# Minibinder substitutions against a Panacea domain protein

The target is the antitoxin SocA-like Panacea domain-containing protein from Corynebacterium.

Target sequence: MATAAAVSNYILGKLAPGRSLDVVKLQKLLYFCQGWSLAIYGKPLFPEDFEAWRRGPVVKEIYKQHRQMYQVPQGFLFGNASCAEDLEGETTSLTEEERKVVELVVNDYGSLNTFALVDLSHIEGGPWSAVHRADGTPAQISKEAIKAYFDKELARVRRTGQLLP

Starting binder: MESLAKALVEAMKNPKFRAAARKYLKERGYSDQDYYDLLIDGLRIESAPSLEEAEKNASAVVKKNFGSPEEFYKLWREVQ

Co-folded model of the target and the binder:
């Protein structure tokens, strides 16, 4: 099982050279990575939980590392990685299954703009909608709720061949 | 006179303004979520379908977070 930081670093490594990623888009890609890991492999990609914020699911541990940022440049290191050797160790810690899930999400969800991803995370009947409070009070989104939703999405994907709803 | 939408987008892309805006909101009792909302709403202005919609959205964002265009411009001037 990876960490949210290791997955974040892997996502950044998949960008075209010299590109940056909106911090909000990073958070949504993490959410879809977790969802598809739970559905496809029956296990979480990372242990950190999502909170239901007004603008979609957020891993607070990752937010704290980018809160001053608008975009994250390729080469930025989340977690305890402090040099190229640490980054290499982080990125090589992902199993083949874990890398495949991240690549699936990057390939299909990564083409969507930030706001489309936010809207998609708010889908009616989804895990965010189930716990989101109108007053903005953050609530934890359980892995069980995420899995239940993405299990239904996996059945749809097997029927239609389309990852996006 | 520069449009509010253009000014807000430029300010949100400026790291000194982001730090000042975060401090401004913190002094008013903001949460991390409130600042996250400002980032998203500021980014969305560039995606508005028309100049008219961009100006409308910018005006709402400024009123919500800074109270008035005058207060926003005061903060923006102070970091330039």
């Amino acid at each position: 099982m990876a960490t949210a930081a290791a997955v974040s670093n892997y996502i950044l490594g998949k960008l075209a050279p010299g590109r940056s990623l909106d911090v909000v888009k990073l958070q949504k890609l993490l959410y879809f990575c977790q969802g598809w890991s739970l559905a496809i492999y029956g296990k979480p990609l990372f242990p950190e939980d999502f909170e239901a914020w007004r603008r979609g699911p957020v891993v607070k541990e990752i937010y704290k590392q980018h809160r001053q940022m608008y975009q994250v440049p390729q080469g930025f290191l989340f977690g305890n990685a402090s040099c190229a050797e640490d980054l290499e160790g982080e990125t090589t810690s992902l199993t083949e299954e874990e890398r495949k899930v991240v690549e699936l999400v990057v390939n299909d969800y990564g083409s969507l703009n930030t706001f489309a991803l936010v809207d998609l995370s708010h889908i009616e009947g989804g895990p965010w909608s189930a716990v989101h409070r109108a007053d903005g009070t953050p609530a934890q989104i359980s892995k069980e709720a995420i899995k239940a939703y993405f299990d239904k999405e996996l059945a749809r994907v097997r029927r239609t061949g389309q990852l996006l709803p | 006179m520069e449009s509010l939408a253009k000014a807000l987008v430029e300010a949100m892309k400026n790291p000194k303004f982001r730090a000042a805006a975060r401090k401004y909101l913190k002094e008013r009792g903001y949460s991390d979520q409130d600042y996250y909302d400002l980032l998203i709403d500021g980014l969305r202005i560039e995606s508005a379908p028309s100049l008219e919609e961009a100006e409308k959205n910018a005006s709402a964002v400024v009123k919500k977070n800074f109270g008035s265009p005058e207060e926003f411009y005061k903060l923006w001037r102070e970091v330039q």

All structures and binding effects here are model predictions, not experimental findings.

## 1. Tyr30→Phe, Tyr36→Phe, Leu51→Asp

Per the model, the binder substitutions Tyr30→Phe, Tyr36→Phe and Leu51→Asp together probably lower affinity. Without its hydroxyl, Phe36 in helix 3 still lies against target Val24, Trp53, Val58 and Tyr63, but loses a hydrogen bond to target Lys28 and contact with target Arg55. The other two positions make no lasting target contact. The starting binder remains the parent sequence.

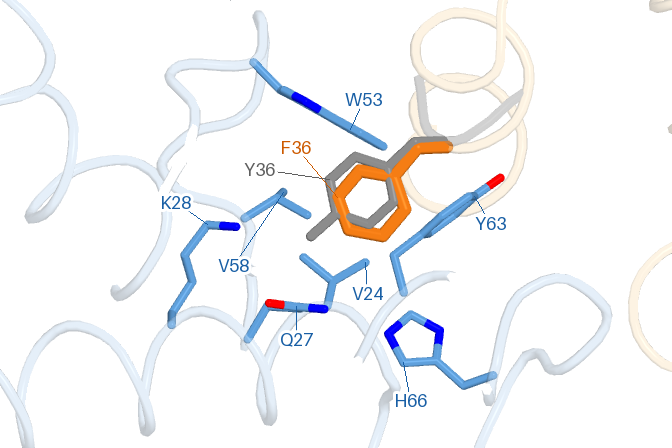
Tyr36→Phe near target Lys28, Trp53 and Tyr63, with the old side chain gray, the new one orange and target residues blue. The close-ups each come from a single predicted structure, whose polar contacts are dashed; the text counts only contacts that most of the models share.

## 2. Arg22→Lys, Asp32→Glu, Leu39→Phe

Combining Arg22→Lys, Asp32→Glu and Leu39→Phe appears strongly detrimental to predicted binding. Lys22 in helix 2 stops resting against target Arg67, yet keeps a positive charge near it. In helix 3, Glu32 exchanges a backbone hydrogen bond with target Tyr63 for a side-chain one. Phe39 meets target Met69 and Tyr70, which leucine only grazed, so added contact does not guarantee a gain.

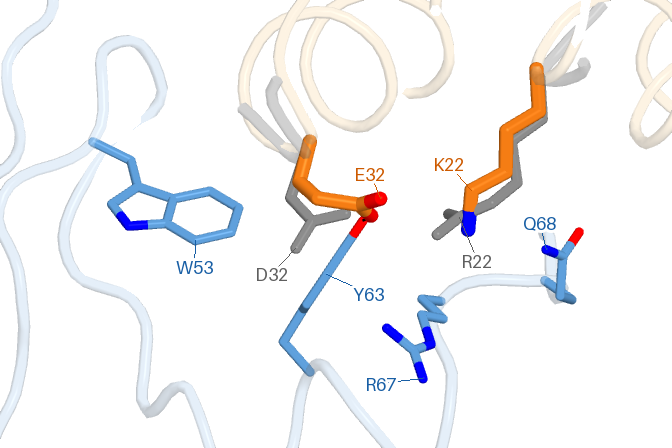
Asp32→Glu and Arg22→Lys with target Tyr63 and Arg67.

## 3. Arg18→Pro, Asp37→Gln, Asp41→Pro

What the Arg18→Pro, Asp37→Gln, Asp41→Pro mutant does to predicted binding is reduce it sharply. No reliable bound arrangement emerges. In the parent sequence, Arg18 leans on target Tyr70, while Asp37 and Asp41 form salt bridges with target Arg54 and Arg55, respectively. Both acids are removed, and the prolines may distort helices 2 and 3.

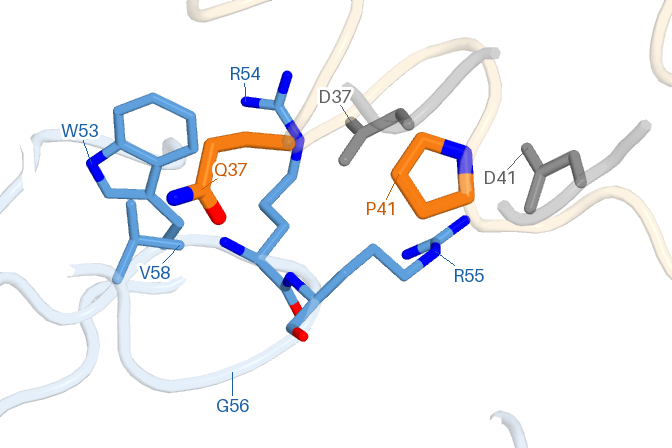
Asp37→Gln and Asp41→Pro, overlaid on the earlier design's pose, near target Arg54 and Arg55.

## 4. Arg18→Lys, Arg22→Gln, Tyr35→Leu

The computed verdict on Arg18→Lys, Arg22→Gln and Tyr35→Leu is reduced binding. Lys18 shifts from target Tyr70 to target Gln68 and Met69. Gln22 leaves the like-charged target Arg67 and hydrogen bonds to target Gln68, while Leu35 stays marginal. Binder Gly42 and Glu46 even gain hydrogen bonds to target Tyr70, so the contacts do not readily explain the decline.

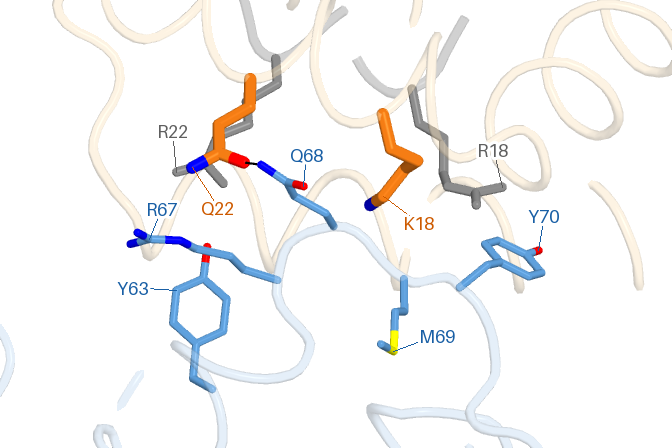
Arg18→Lys and Arg22→Gln beside target Arg67, Gln68, Met69 and Tyr70.

## 5. Arg18→Glu, Tyr35→Phe, Glu46→Pro

With Arg18→Glu, Tyr35→Phe and Glu46→Pro, the binder's predicted hold is much looser. The model cannot place this mutant with confidence. Positions 35 and 46 only brushed the target, so likelier causes are the charge reversal beside target Tyr70 and a proline disrupting helix 3.

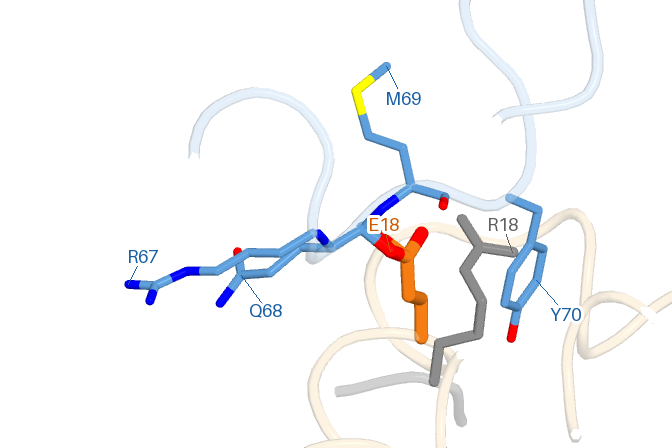
Arg18→Glu with target Arg67, Gln68, Met69 and Tyr70.

## 6. Tyr35→Phe, Tyr36→Phe, Leu39→Ser

Per the model, Tyr35→Phe, Tyr36→Phe and Leu39→Ser probably boost affinity greatly. Phe36 gives up target Lys28 and Arg55 but now reaches target Val23, Gln27 and His66 as well as Val24, Trp53, Val58 and Tyr63, a largely hydrophobic pocket. Phe35 and Ser39 touch only lightly. Binder Met12 gains contact with target Tyr70, and Arg18 hydrogen bonds to the backbone of target Met69.

Phe36 lacked this reach in mutant 1, so the small serine one turn away may let it settle in, though no substitution is isolated. This mutant becomes the parent sequence.

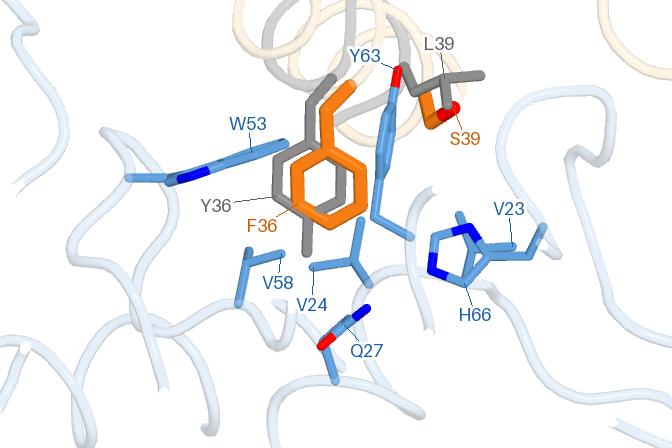
Tyr36→Phe and Leu39→Ser among target Val23, Val24, Gln27, Trp53 and His66.

## 7. Ala19→Glu, Ser68→Glu

The pair Ala19→Glu and Ser68→Glu appears beneficial to predicted binding. Ala19 in helix 2 grazed target Gln68, but neither new glutamate makes a persistent contact. Binder Phe36 gains target Arg55, while Asp41 loses its salt bridge to it. Direct contacts leave the gain unexplained, although extra negative charge may suit this arginine-rich site. Both substitutions join the parent sequence.

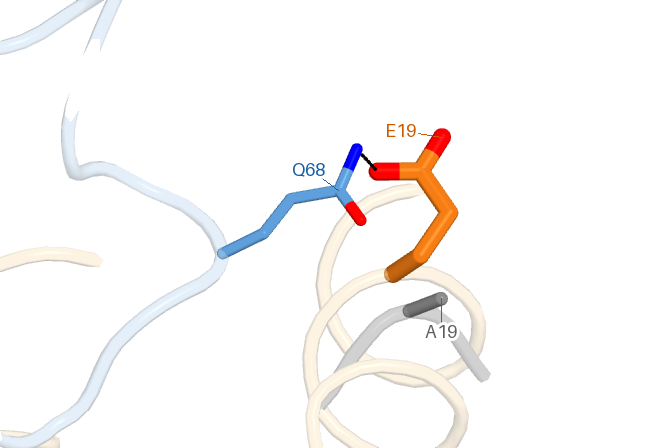
Ala19→Glu near target Gln68.

## 8. Glu19→Arg, Phe36→Trp, Asp37→Glu

Relative to the parent sequence, the Glu19→Arg, Phe36→Trp, Asp37→Glu mutant reduces predicted binding substantially. Arg19 gains a backbone hydrogen bond with target Gln68. Trp36 occupies the pocket but loses target Arg55, and Glu37 bridges only to target Arg54, where aspartate also engaged target Arg55. The larger side chains may fit this region less well.

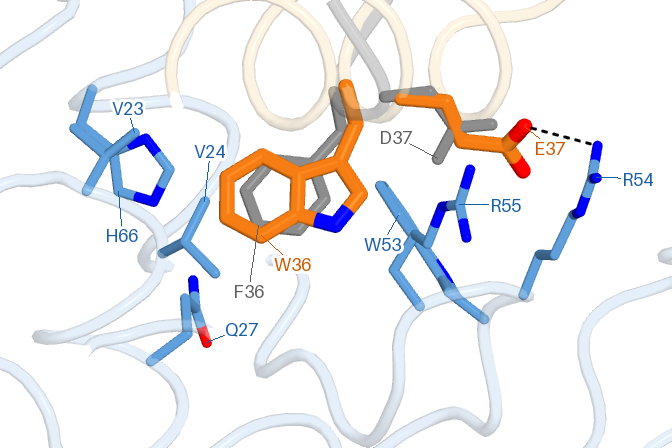
Phe36→Trp and Asp37→Glu with target Trp53, Arg54 and Arg55.

## 9. Arg18→Val, Arg22→Ser, Phe36→Trp

For Arg18→Val, Arg22→Ser and Phe36→Trp, the modelled verdict is greatly reduced binding. Valine cannot reproduce Arg18's hydrogen bonds to the backbone of target Arg67 and Met69, and touches only target Gln68. Ser22 loses contact with target Arg67. Trp36 again misses target Arg55, though the helix 2 losses could also account for the result.

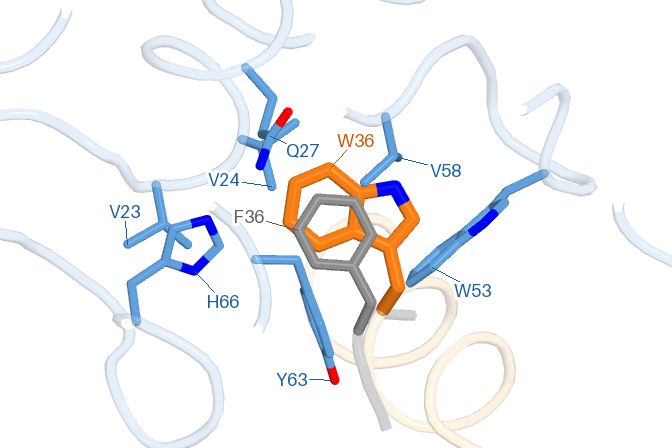
Phe36→Trp among target Val23, Val24, Trp53, Tyr63 and His66.

## 10. Ser31→Asn, Asp34→Glu, Arg44→Tyr

The change to Ser31→Asn, Asp34→Glu and Arg44→Tyr leaves the predicted hold far looser. Glu34 in helix 3 keeps its charge but loses the salt bridge to target Arg54, suggesting that length matters. Loop residue 31 loses a faint contact with the same arginine. Tyr44 still meets target Phe115 and removes a positive charge near target Arg55, evidently without compensating.

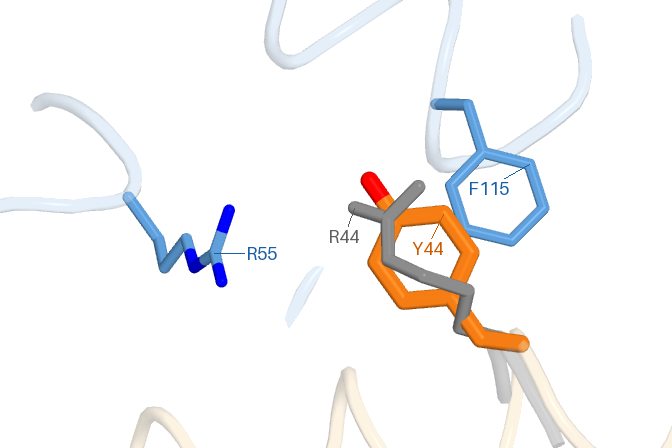
Arg44→Tyr with target Arg55 and Phe115.

## 11. Arg18→Glu, Ile40→Gln

Per the model, Arg18→Glu with Ile40→Gln probably lowers affinity severely. Glu18 forms a salt bridge with target Arg67 but forfeits the backbone hydrogen bonds and contact with target Met69 and Tyr70. Gln40 in helix 3 retains target Val24 and Arg55 but loses target Phe115. A polar amide plausibly suits that hydrophobic patch poorly.

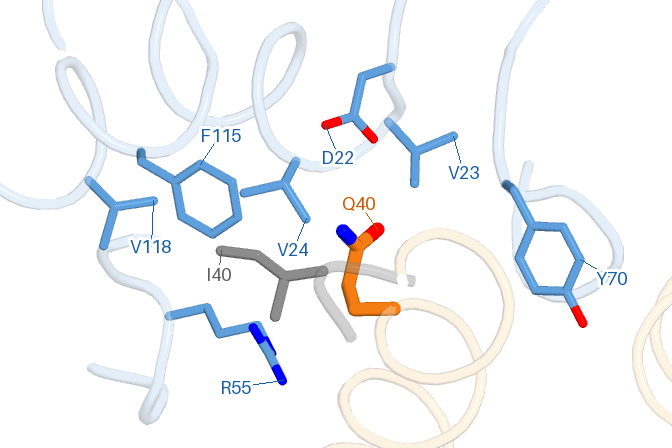
Ile40→Gln near target Val24, Arg55 and Phe115.

## 12. Lys13→Ala, Asp32→Glu, Glu46→Asp

The set Lys13→Ala, Asp32→Glu and Glu46→Asp appears highly detrimental to modelled binding. Shortening Lys13 in helix 1 and Glu46 in helix 3 leaves both scarcely reaching target Tyr70, and the hydrogen bond from position 46 disappears. Glu32 keeps target Tyr63 but loses target Trp53. These conserved or simplified chemistries seem to miss the original geometry.

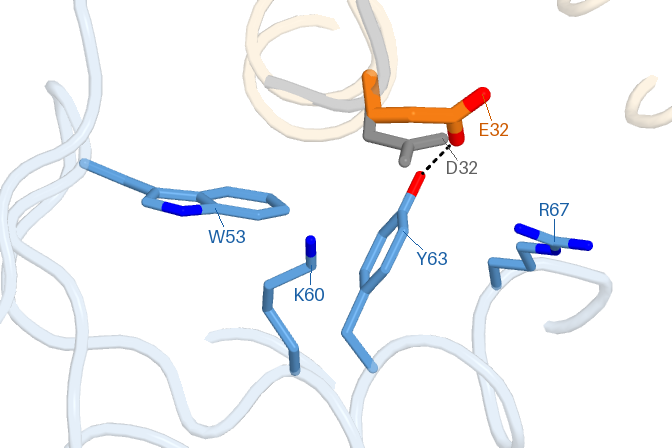
Asp32→Glu with target Trp53, Lys60, Tyr63 and Arg67.

## 13. Met12→Glu, Lys13→Arg, Arg18→Pro

What Met12→Glu, Lys13→Arg and Arg18→Pro do to computed binding is weaken it greatly. Glu12 and Pro18 still touch target Tyr70, but Arg13 does not, and proline cannot donate Arg18's hydrogen bonds. Binder Gly42 and Leu43 also lose their backbone hydrogen bonds with target Tyr70, suggesting a wider disturbance around that ring.

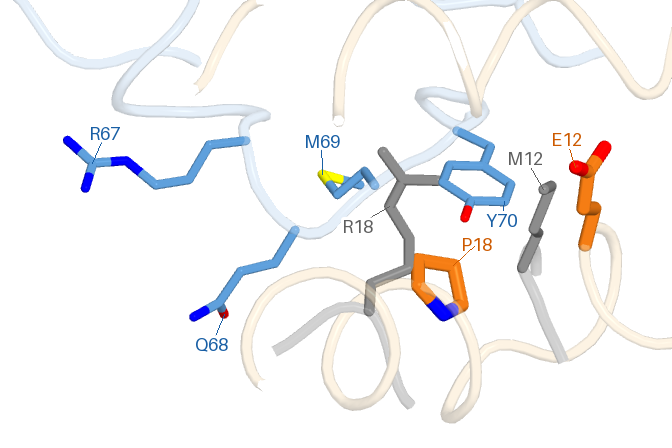
Arg18→Pro and Met12→Glu beside target Met69 and Tyr70.

## 14. Asn14→Ser, Phe36→Arg, Ser39→Val

The predicted verdict on Asn14→Ser, Phe36→Arg and Ser39→Val is much weaker binding. No dependable complex is found. Loop residue Asn14 had no stable contact to lose. Arg36 would bring charge into the largely hydrophobic pocket by target Trp53, the likeliest problem, and Val39 adds bulk nearby.

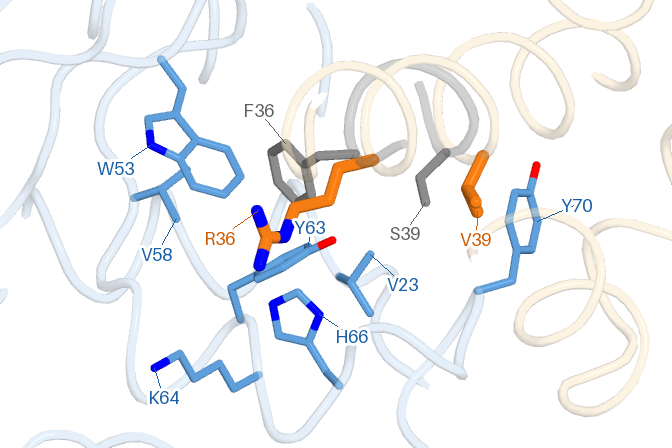
Phe36→Arg and Ser39→Val, overlaid on the earlier design's pose, near target Val23, Trp53 and Tyr63.

## 15. Lys6→Glu, Ile40→Phe, Pro49→Lys

With Lys6→Glu, Ile40→Phe and Pro49→Lys, the binder's predicted hold is tighter. Phe40 keeps target Val24, Arg55 and Phe115 and extends to target Val118. Binder Asp41 recovers its salt bridge to target Arg55, and Leu43 trades target Thr114 for Val24. Positions 6 and 49 make no lasting contact, so fuller coverage of the hydrophobic patch is a plausible, unisolated cause. This mutant becomes the parent sequence.

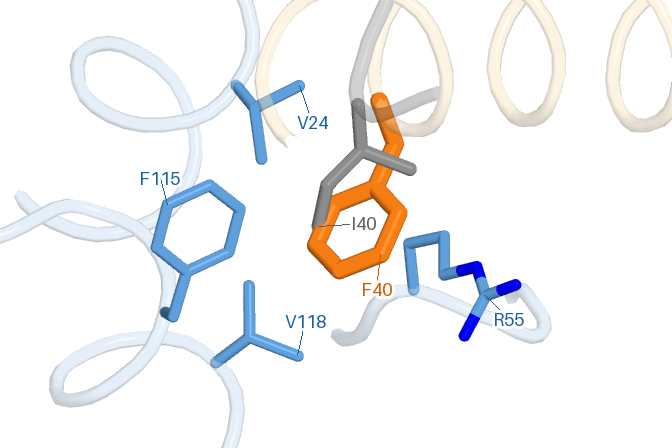
Ile40→Phe with target Val24, Arg55, Phe115 and Val118.

## 16. Lys13→Arg, Arg18→Lys, Phe36→Arg

Per the model, Lys13→Arg, Arg18→Lys and Phe36→Arg probably cut affinity drastically. The binder's placement becomes uncertain. The first two substitutions preserve charge but alter residues that touch target Tyr70. Arg36 recurs from mutant 14 with different partners and the same result, strengthening the inference that the pocket rejects this charge.

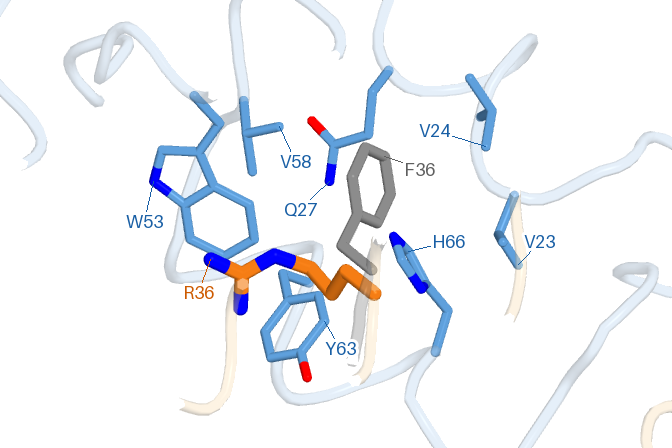
Phe36→Arg, overlaid on the earlier design's pose, among target Val24, Trp53, Val58 and Tyr63.

## 17. Arg22→Leu, Asp34→Trp, Phe40→Arg

Together, Arg22→Leu, Asp34→Trp and Phe40→Arg appear very damaging to predicted binding. The model settles on no trustworthy arrangement. Leu22 replaces the residue lying against target Arg67, and Trp34 cannot form the salt bridge to target Arg54. Arg40 would put positive charge on a hydrophobic patch beside target Arg55, a likely mismatch.

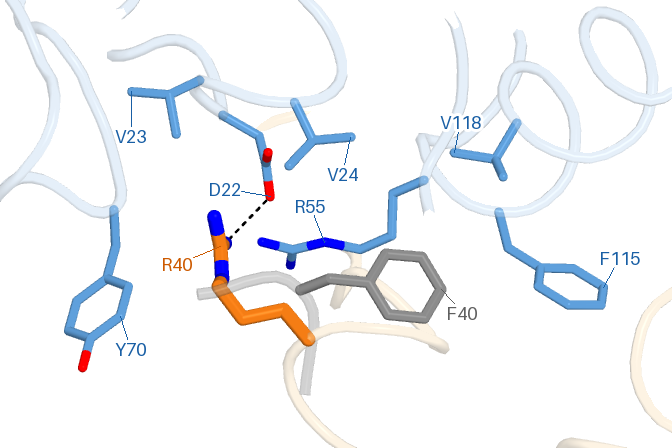
Phe40→Arg near target Val24, Arg55, Phe115 and Val118.

## 18. Glu19→Asp, Phe35→Arg

Relative to the parent sequence, the Glu19→Asp, Phe35→Arg mutant reduces predicted binding. Glu19 now lies against target Gln68 and hydrogen bonds to it, and the shorter aspartate keeps only the bond. Arg35 grazes target Tyr63 but no longer target Arg67, perhaps through charge repulsion. Binder Arg18 also loses its hydrogen bond to the backbone of target Arg67.

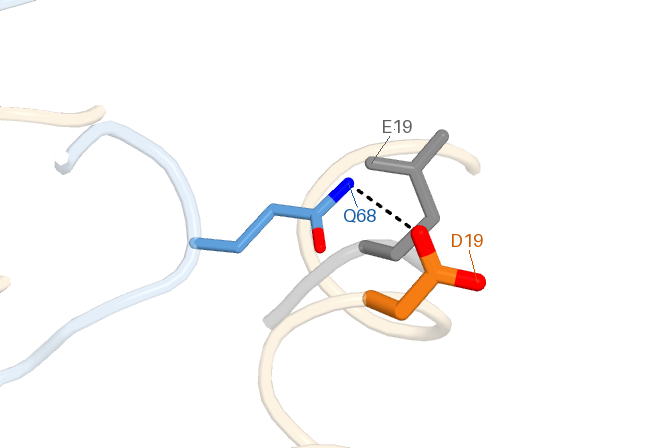
Glu19→Asp beside target Gln68.

## The resulting design

Mutant 15 is the best overall, with a confidently modelled interface and far better predicted binding than the start. It carries Lys6→Glu, Ala19→Glu, Tyr35→Phe, Tyr36→Phe, Leu39→Ser, Ile40→Phe, Pro49→Lys and Ser68→Glu.

Final binder: MESLAEALVEAMKNPKFREAARKYLKERGYSDQDFFDLSFDGLRIESAKSLEEAEKNASAVVKKNFGEPEEFYKLWREVQ

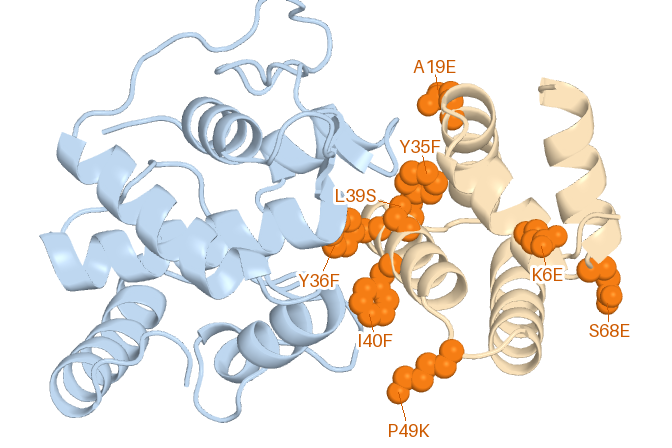
The final complex, with the target pale blue, the binder pale orange and side chains that differ from the start as orange spheres.

## What the predictions favor

Every mutant combines substitutions, so individual preferences are inferences. The predictions favor a hydrophobic face on binder helix 3. Phe36, with a small Ser39 nearby, fills the pocket around target Val23, Val24, Trp53, Val58 and Tyr63, while Phe40 covers target Val24, Phe115 and Val118 beside binder Leu43.

They also favor short acids: binder Asp34, Asp37 and Asp41 facing target Arg54 and Arg55, and Asp32 against target Trp53 and Tyr63. The target loop from Arg67 to Tyr70 suits longer side chains, with binder Arg18 bonding to its backbone, Glu19 meeting target Gln68, and Met12, Lys13 and Glu46 surrounding target Tyr70.

The predictions argue against tryptophan or arginine at binder position 36, polar or charged residues at 40, bulk at 39, glutamate at 32, 34 or 37, and new prolines in the helices. Every mutant replacing binder Arg18 or Arg22 also fares worse, even though Arg22 sits near a like charge.